The target is a Peptidase M10 serralysin C-terminal domain-containing protein from Oscillatoriaceae.

Target sequence: MTVGHAKSERVFGAEGADRFFVTSGGNNIMTGGAGADQFWIASAEIPDSANIITDFFSGEDVIGIAGLGIGFDDLTITDGDLGAVISANGSDLAIVTNLSADLVANQDYFVFV

Starting minibinder sequence: SIEKIIKVLSIFVAAGLIPKELAEEIVKAVKKSSGKEVEIDHPEWIIIVVPKEDAEEKTKPGDSIFLIFDDIVIIVTKR

Co-folded model of the target and the binder:
Amino acid sequence: MTVGHAKSERVFGAEGADRFFVTSGGNNIMTGGAGADQFWIASAEIPDSANIITDFFSGEDVIGIAGLGIGFDDLTITDGDLGAVISANGSDLAIVTNLSADLVANQDYFVFV
Amino acid sequence: SIEKIIKVLSIFVAAGLIPKELAEEIVKAVKKSSGKEVEIDHPEWIIIVVPKEDAEEKTKPGDSIFLIFDDIVIIVTKR
Repeated sequence: MTVGHAKSERVFGAEGADRFFVTSGGNNIMTGGAGADQFWIASAEIPDSANIITDFFSGEDVIGIAGLGIGFDDLTITDGDLGAVISANGSDLAIVTNLSADLVANQDYFVFV
Repeated sequence: SIEKIIKVLSIFVAAGLIPKELAEEIVKAVKKSSGKEVEIDHPEWIIIVVPKEDAEEKTKPGDSIFLIFDDIVIIVTKR
């Protein structure tokens, strides 16, 4: 019996303004598709490993962080093997595979609640 | 676990990210699922709880909310 913890899982939003909330775990692949999408990469807790955003569109999409009590200045955004890595408190929250760190490092793309 | 789901949903409600009524319906749907797909047909939302590997085939056009947990995805689409 397979429990599903052995491989990455994919979530596609298709057309429309979609909201993705990662609430635990990691290695989830999120593709927003067309529309103004929101990628909530941490909610109350830091994920066990980074989740993956494949198609972040500047000026349309946003990255959300909820319940951690942090702001943009608390993030470290660096280039990694798969794309721009967004980290907080020494833990990787997400990887944006279609952009470099300097393109992701814009406070206007982030929402903190 | 259901406790984690409830904690996270309460944060989303307090932040205004989802309505309280929706959070309540999501909790009900998760409790009903027992490892199987469940679809809740509410007057305002279609709420689907699926194993994570099945989420792509259940995605609907339109504005959707995806709650992504360790082994399930909850897909909410406004009716």

All structures and binding outcomes described here are computed predictions; none has been measured.

Problem: What does E56->Q, in the binder's third helix, do to the starting design?

Solution: The rank stays about the same, and the starting design is kept. Glutamine rests against target F12 as glutamate did, which suggests that this contact needs no charge. Binder T59 loses its hold on target F12 and G13 at no evident cost.

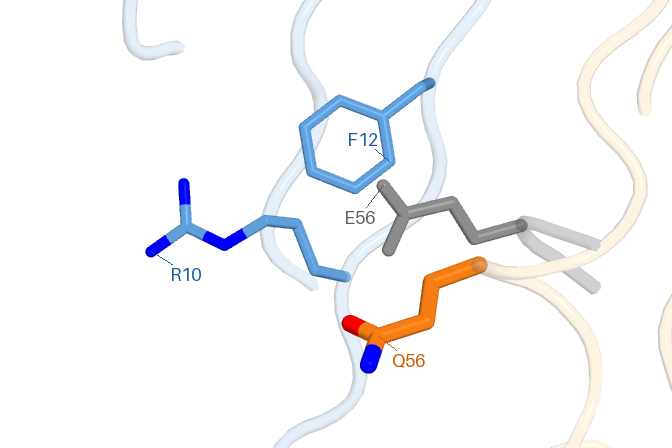
E56->Q beside target R10 and F12, with the old side chain gray, the new one orange and target residues blue. Here and below, any dashes link polar atoms that lie close in one sampled model; the text follows the consensus of the predictions, so the two can differ.

Problem: How does the design fare with S64->N, in the binder's third strand?

Solution: It ranks better, and N64 is carried forward. Either residue uses its backbone to hydrogen-bond with target D18 and R19, so the local contacts do not explain the gain. Elsewhere, binder E56 gains a salt bridge to target R10, while binder T59 lets go of target F12 and G13, and binder G62 of target E15.

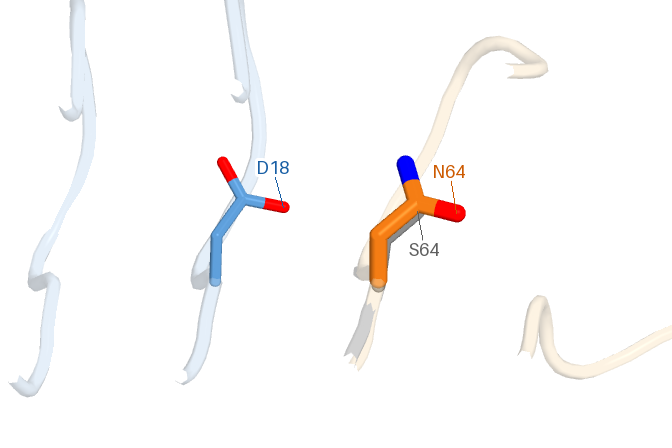
S64->N next to target D18.

Problem: What follows from combining F12->V in the binder's first helix, E56->Q in its third helix and F66->W in its third strand?

Solution: The modelled interface deteriorates, and the mutations are dropped. Valine keeps phenylalanine's contact with target F21 but not with S43. Glutamine gives up the salt bridge to target R10 and the contact with target F12. Tryptophan retains the backbone pairing while trading target D18 for target F12. Any of these could contribute.

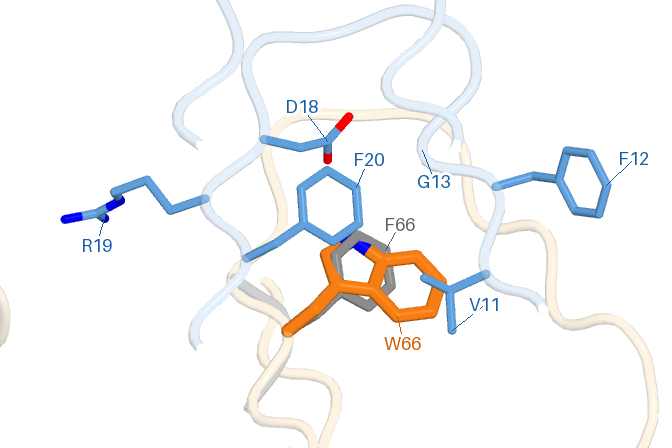
F66->W among target V11, F12, G13, D18, R19 and F20.

Problem: How do I11->W and F12->M in the binder's first helix, with K52->E in its third, compare with the best design so far?

Solution: The design ranks far worse and is set aside. Tryptophan extends from target A44 to A66 and G67, while methionine loses target S43. Binder K52 had a hydrogen bond to target N28; glutamate loses it and sits near the negatively charged target E9. Repulsion is a plausible cause, though this design cannot separate it from the other changes.

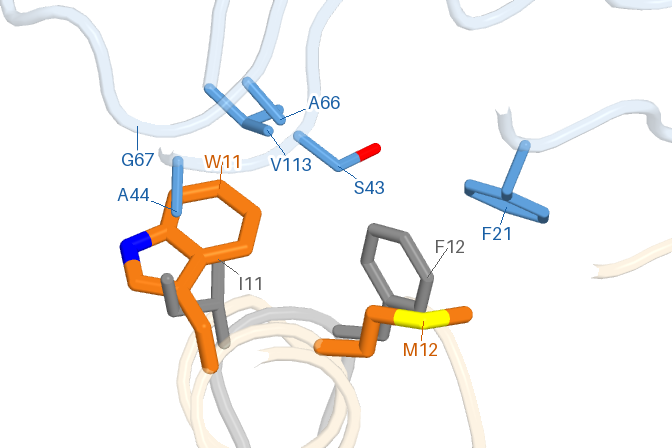
I11->W and F12->M facing target F21, S43, A44, A66, G67 and V113.

Problem: Suppose the binder takes F12->L and F66->Y, along with D63->S in the loop before its third strand. What happens?

Solution: It underperforms in silico and is not kept. Serine preserves aspartate's contacts with target A17, and tyrosine preserves those of binder F66. Leucine still meets target F21 but falls short of S43, as valine and methionine did. This hints that binder position 12 benefits from an aromatic ring, although none of these replacements is made alone.

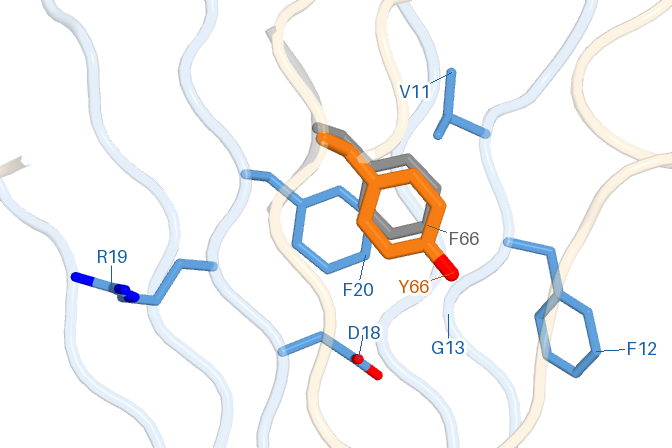
F66->Y with target V11, F12, G13, D18, R19 and F20.

Problem: What is the effect of S1->D at the binder's N-terminus, F69->L in its third strand and D70->G in the following loop?

Solution: The modelled interface improves, making this the best design so far. Binder D70 only grazed target S24 and G25, whereas glycine forms a backbone hydrogen bond with S24. Leucine touches target T23 more lightly than phenylalanine did, binder L67 shifts from target F21 to T23, and binder V73 meets target V11. Position 1 makes no lasting contact either way. Glycine's flexibility may let the strand pairing run further, but the credit belongs to the set.

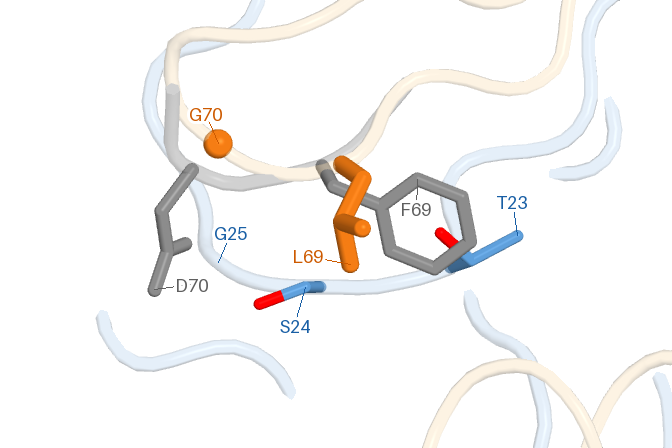
D70->G and F69->L alongside target T23, S24 and G25.

Problem: Where does E56->I, in the binder's third helix, leave the design?

Solution: It is inferior by the score, so E56 stays. Isoleucine lies against target R10 and F12 but cannot reproduce glutamate's salt bridge to R10 or its hydrogen bond to target S8. Losing these polar interactions probably explains the drop. The earlier, neutral E56->Q was made in a design that had neither to lose.

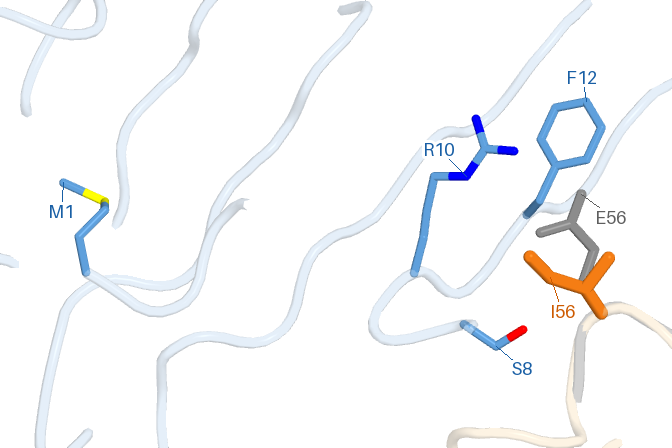
E56->I near target M1, S8, R10 and F12.

Problem: What does F66->Y do on its own in the binder's third strand?

Solution: The score is essentially unmoved, and F66 is retained. Both rings cover target V11, G13, D18 and F20. Tyrosine adds a hydrogen bond to the backbone of target G13, and binder T59 regains target F12 and G13, yet these additions bring no clear predicted benefit.

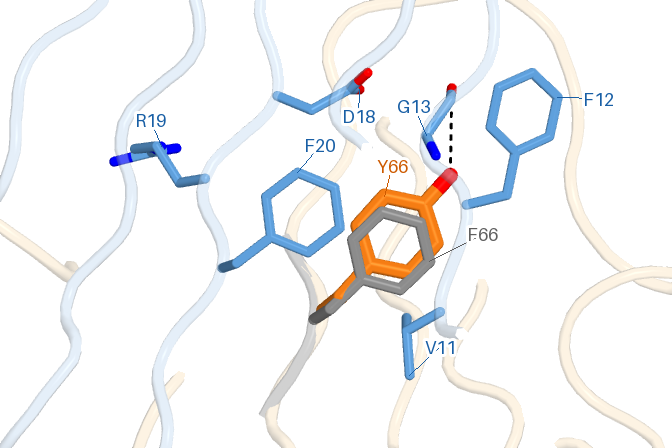
F66->Y against target V11, F12, G13, D18, R19 and F20.

Problem: How does the binder respond when E53->K, in its third helix, joins D63->S and F66->Y?

Solution: It ranks about level with the best design so far, which stands. Position 53 moves from target K7 to target E9, in keeping with its reversed charge, while positions 63 and 66 keep their partners. That D63->S and F66->Y are tolerated here points to F12->L as the likely liability in their earlier combination, though the background has changed.

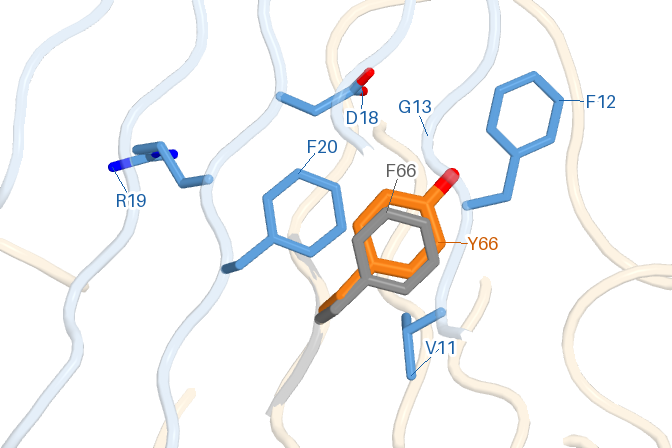
F66->Y, part of this combination, with target V11, F12, G13, D18, R19 and F20.

Problem: What comes of L67->I in the binder's third strand?

Solution: The two designs perform about equally in silico, and L67 remains. Leucine contacts target T23, while isoleucine contacts target F21. Either hydrophobic side chain appears to serve along this stretch of the target.

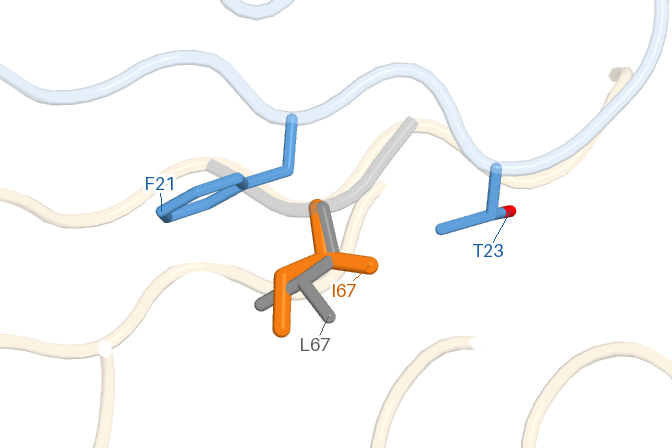
L67->I beside target F21 and T23.

Problem: How does a design rank with L17->I in the loop after the binder's first helix, E53->D in its third helix and I65->F in its third strand?

Solution: It ranks worse and is discarded. Isoleucine keeps leucine's contacts with target R19, F21 and W40 and adds V113. The shorter aspartate leaves target K7 and only brushes S8, while position 65 still meets target R19 and F21. These modest differences do not identify a cause.

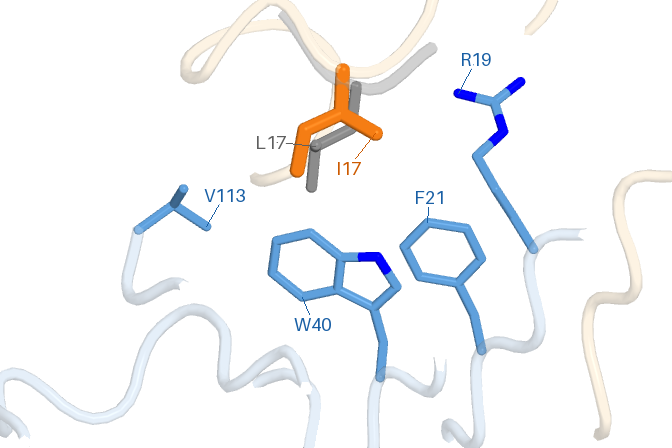
L17->I among target R19, F21, W40 and V113.

Problem: What happens with E53->I alone, in the binder's third helix?

Solution: The modelled interface holds steady, and the mutation is not adopted. Isoleucine keeps the contact with target K7 and also reaches target E9. Binder K52 picks up target V11 as binder V73 loses it. A negative charge at position 53 seems dispensable.

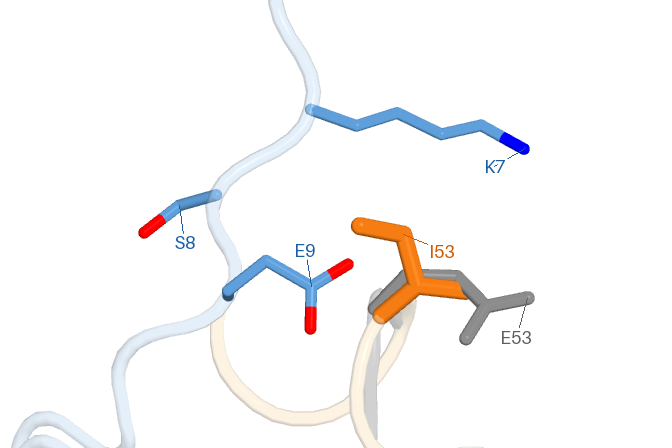
E53->I next to target K7, S8 and E9.

Problem: How does F66->V, in the binder's third strand, compare with the best design so far?

Solution: Valine underperforms in silico, so phenylalanine is kept. The backbone hydrogen bonds to target R19 and F21 survive, but the small side chain reaches only target F20, leaving V11, G13 and D18. Given that tyrosine is tolerated, the likely lesson is that this patch needs the breadth of a ring as well as strand pairing.

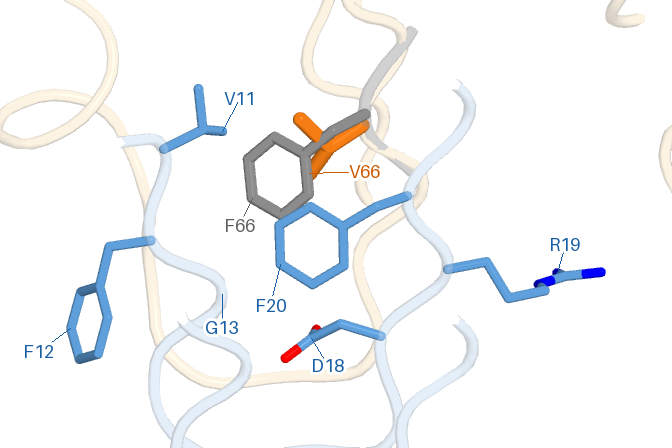
F66->V facing target V11, F12, G13, D18, R19 and F20.

Problem: What is the result of I18->R, in the loop after the binder's first helix?

Solution: The modelled interface deteriorates sharply, and I18 stays. Isoleucine sits against target F21, whereas arginine finds no stable partner on the target. Binder L17 also loses target F21, binder L67 loses target T23, and binder K4 loses its salt bridge to target E45. A long, charged side chain probably unsettles the hydrophobic cluster that positions the first helix.

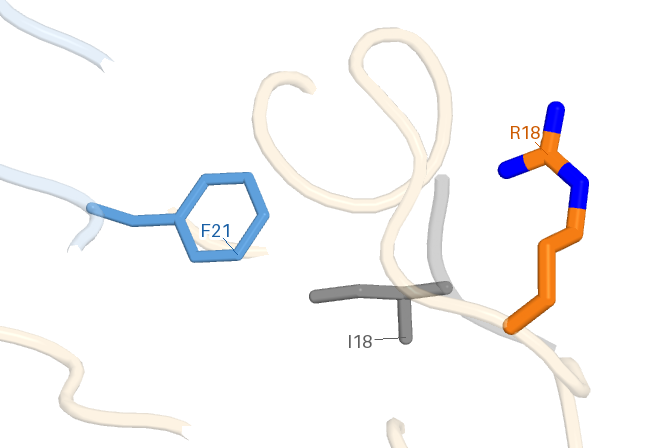
I18->R near target F21.

Problem: Where does the binder stand with L17->M in that same loop, K52->N in its third helix and F66->W in its third strand?

Solution: It is far inferior by the score, and nothing is carried forward. Methionine keeps leucine's contacts and adds target V113. Asparagine loses lysine's hydrogen bond to target N28, and tryptophan again exchanges target D18 for target F12. Binder E56 also loses its salt bridge to target R10, and binder L67 and I68 loosen their hold on target T23. Both designs that replace binder K52 fall steeply, which suggests that it matters, although neither isolates it.

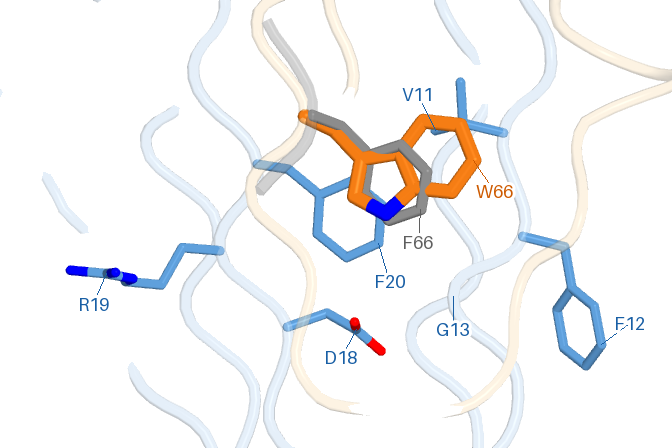
F66->W shown with target V11, F12, G13, D18, R19 and F20.

Problem: What does I65->W do in the binder's third strand?

Solution: It makes no appreciable difference to the rank, and I65 is kept. Tryptophan lies against target R19 and F21 just as isoleucine does, and binder L67 regains target F21. The site evidently has room, so bulk alone is an unlikely reason for the drop in the design containing I65->F.

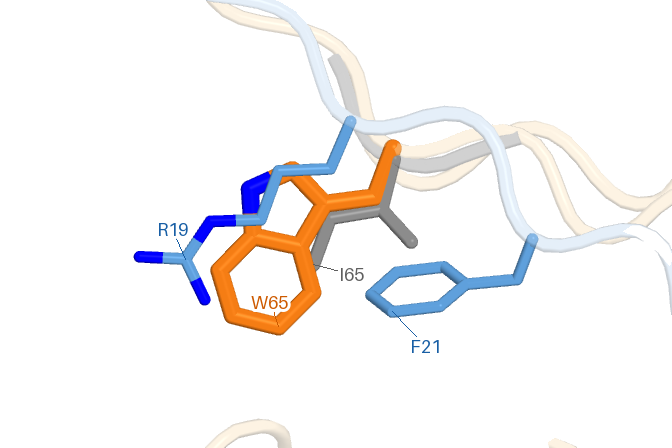
I65->W alongside target R19 and F21.

Problem: How does the binder fare with the loop mutations L17->Y and E44->Y, plus E53->K in its third helix?

Solution: It outperforms the best design so far in silico, and all three mutations are kept. Binder Y17 retains the backbone hydrogen bond to target R19 and the contact with W40, while exchanging target F21 for V113. Binder F12 now reaches target W40 too. Position 44 makes no lasting target contact before or after, and position 53 leaves target K7 to skim S8. Closer aromatic packing around target W40 may help, but no mutation is isolated. Reaching target V113 is not sufficient, since isoleucine and methionine did so in designs that ranked worse.

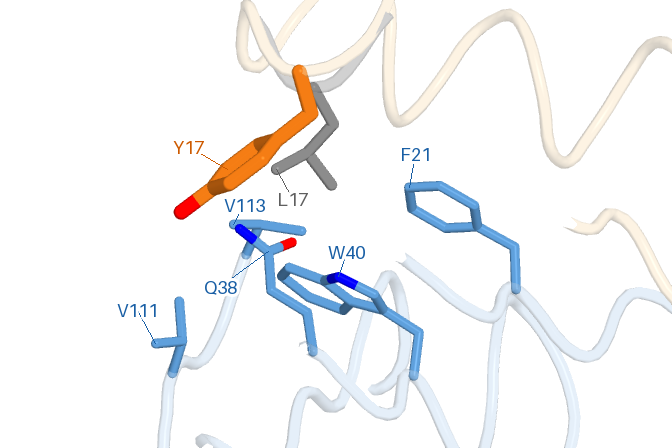
L17->Y among target F21, Q38, W40, V111 and V113.

This design is the best overall and ranks far better than the start, with a confidently predicted interface. It carries S1->D, L17->Y, E44->Y, E53->K, S64->N, F69->L and D70->G.

Final sequence: DIEKIIKVLSIFVAAGYIPKELAEEIVKAVKKSSGKEVEIDHPYWIIIVVPKKDAEEKTKPGDNIFLILGDIVIIVTKR

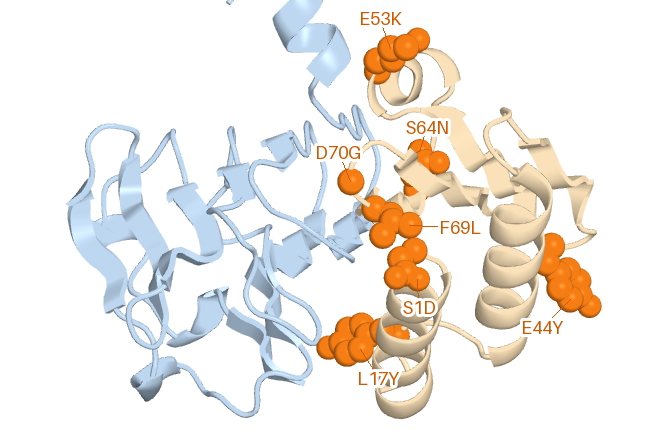
The whole final complex, with the target pale blue, the binder pale orange and side chains that differ from the start as orange spheres.

The predictions favor a binder whose third strand pairs, through the backbones of positions 64, 66 and 68, with target R19, F21 and T23. Along it they favor asparagine at 64, phenylalanine or tyrosine at 66, and hydrophobic side chains at 65 and 67, where shape is more forgiving. Binder I68, never varied, sits against target V11, V22, N28 and M30. Leucine at 69 and glycine at 70 are favored as part of a combined change.

Around target F21 and W40, the predictions favor a hydrophobic and aromatic cluster of binder F12, Y17 and I18, with tyrosine likewise supported only in combination. The polar links to preserve are binder K52 to target N28, binder E56 to target R10 and binder K4 to target E45, while binder position 53 tolerates varied chemistry. The clearest things to avoid in the binder are arginine at 18, valine at 66 and isoleucine at 56. Combined mutations also caution against a nonaromatic residue at 12, tryptophan at 66 and replacing K52, including with an acid that would lie beside target E9.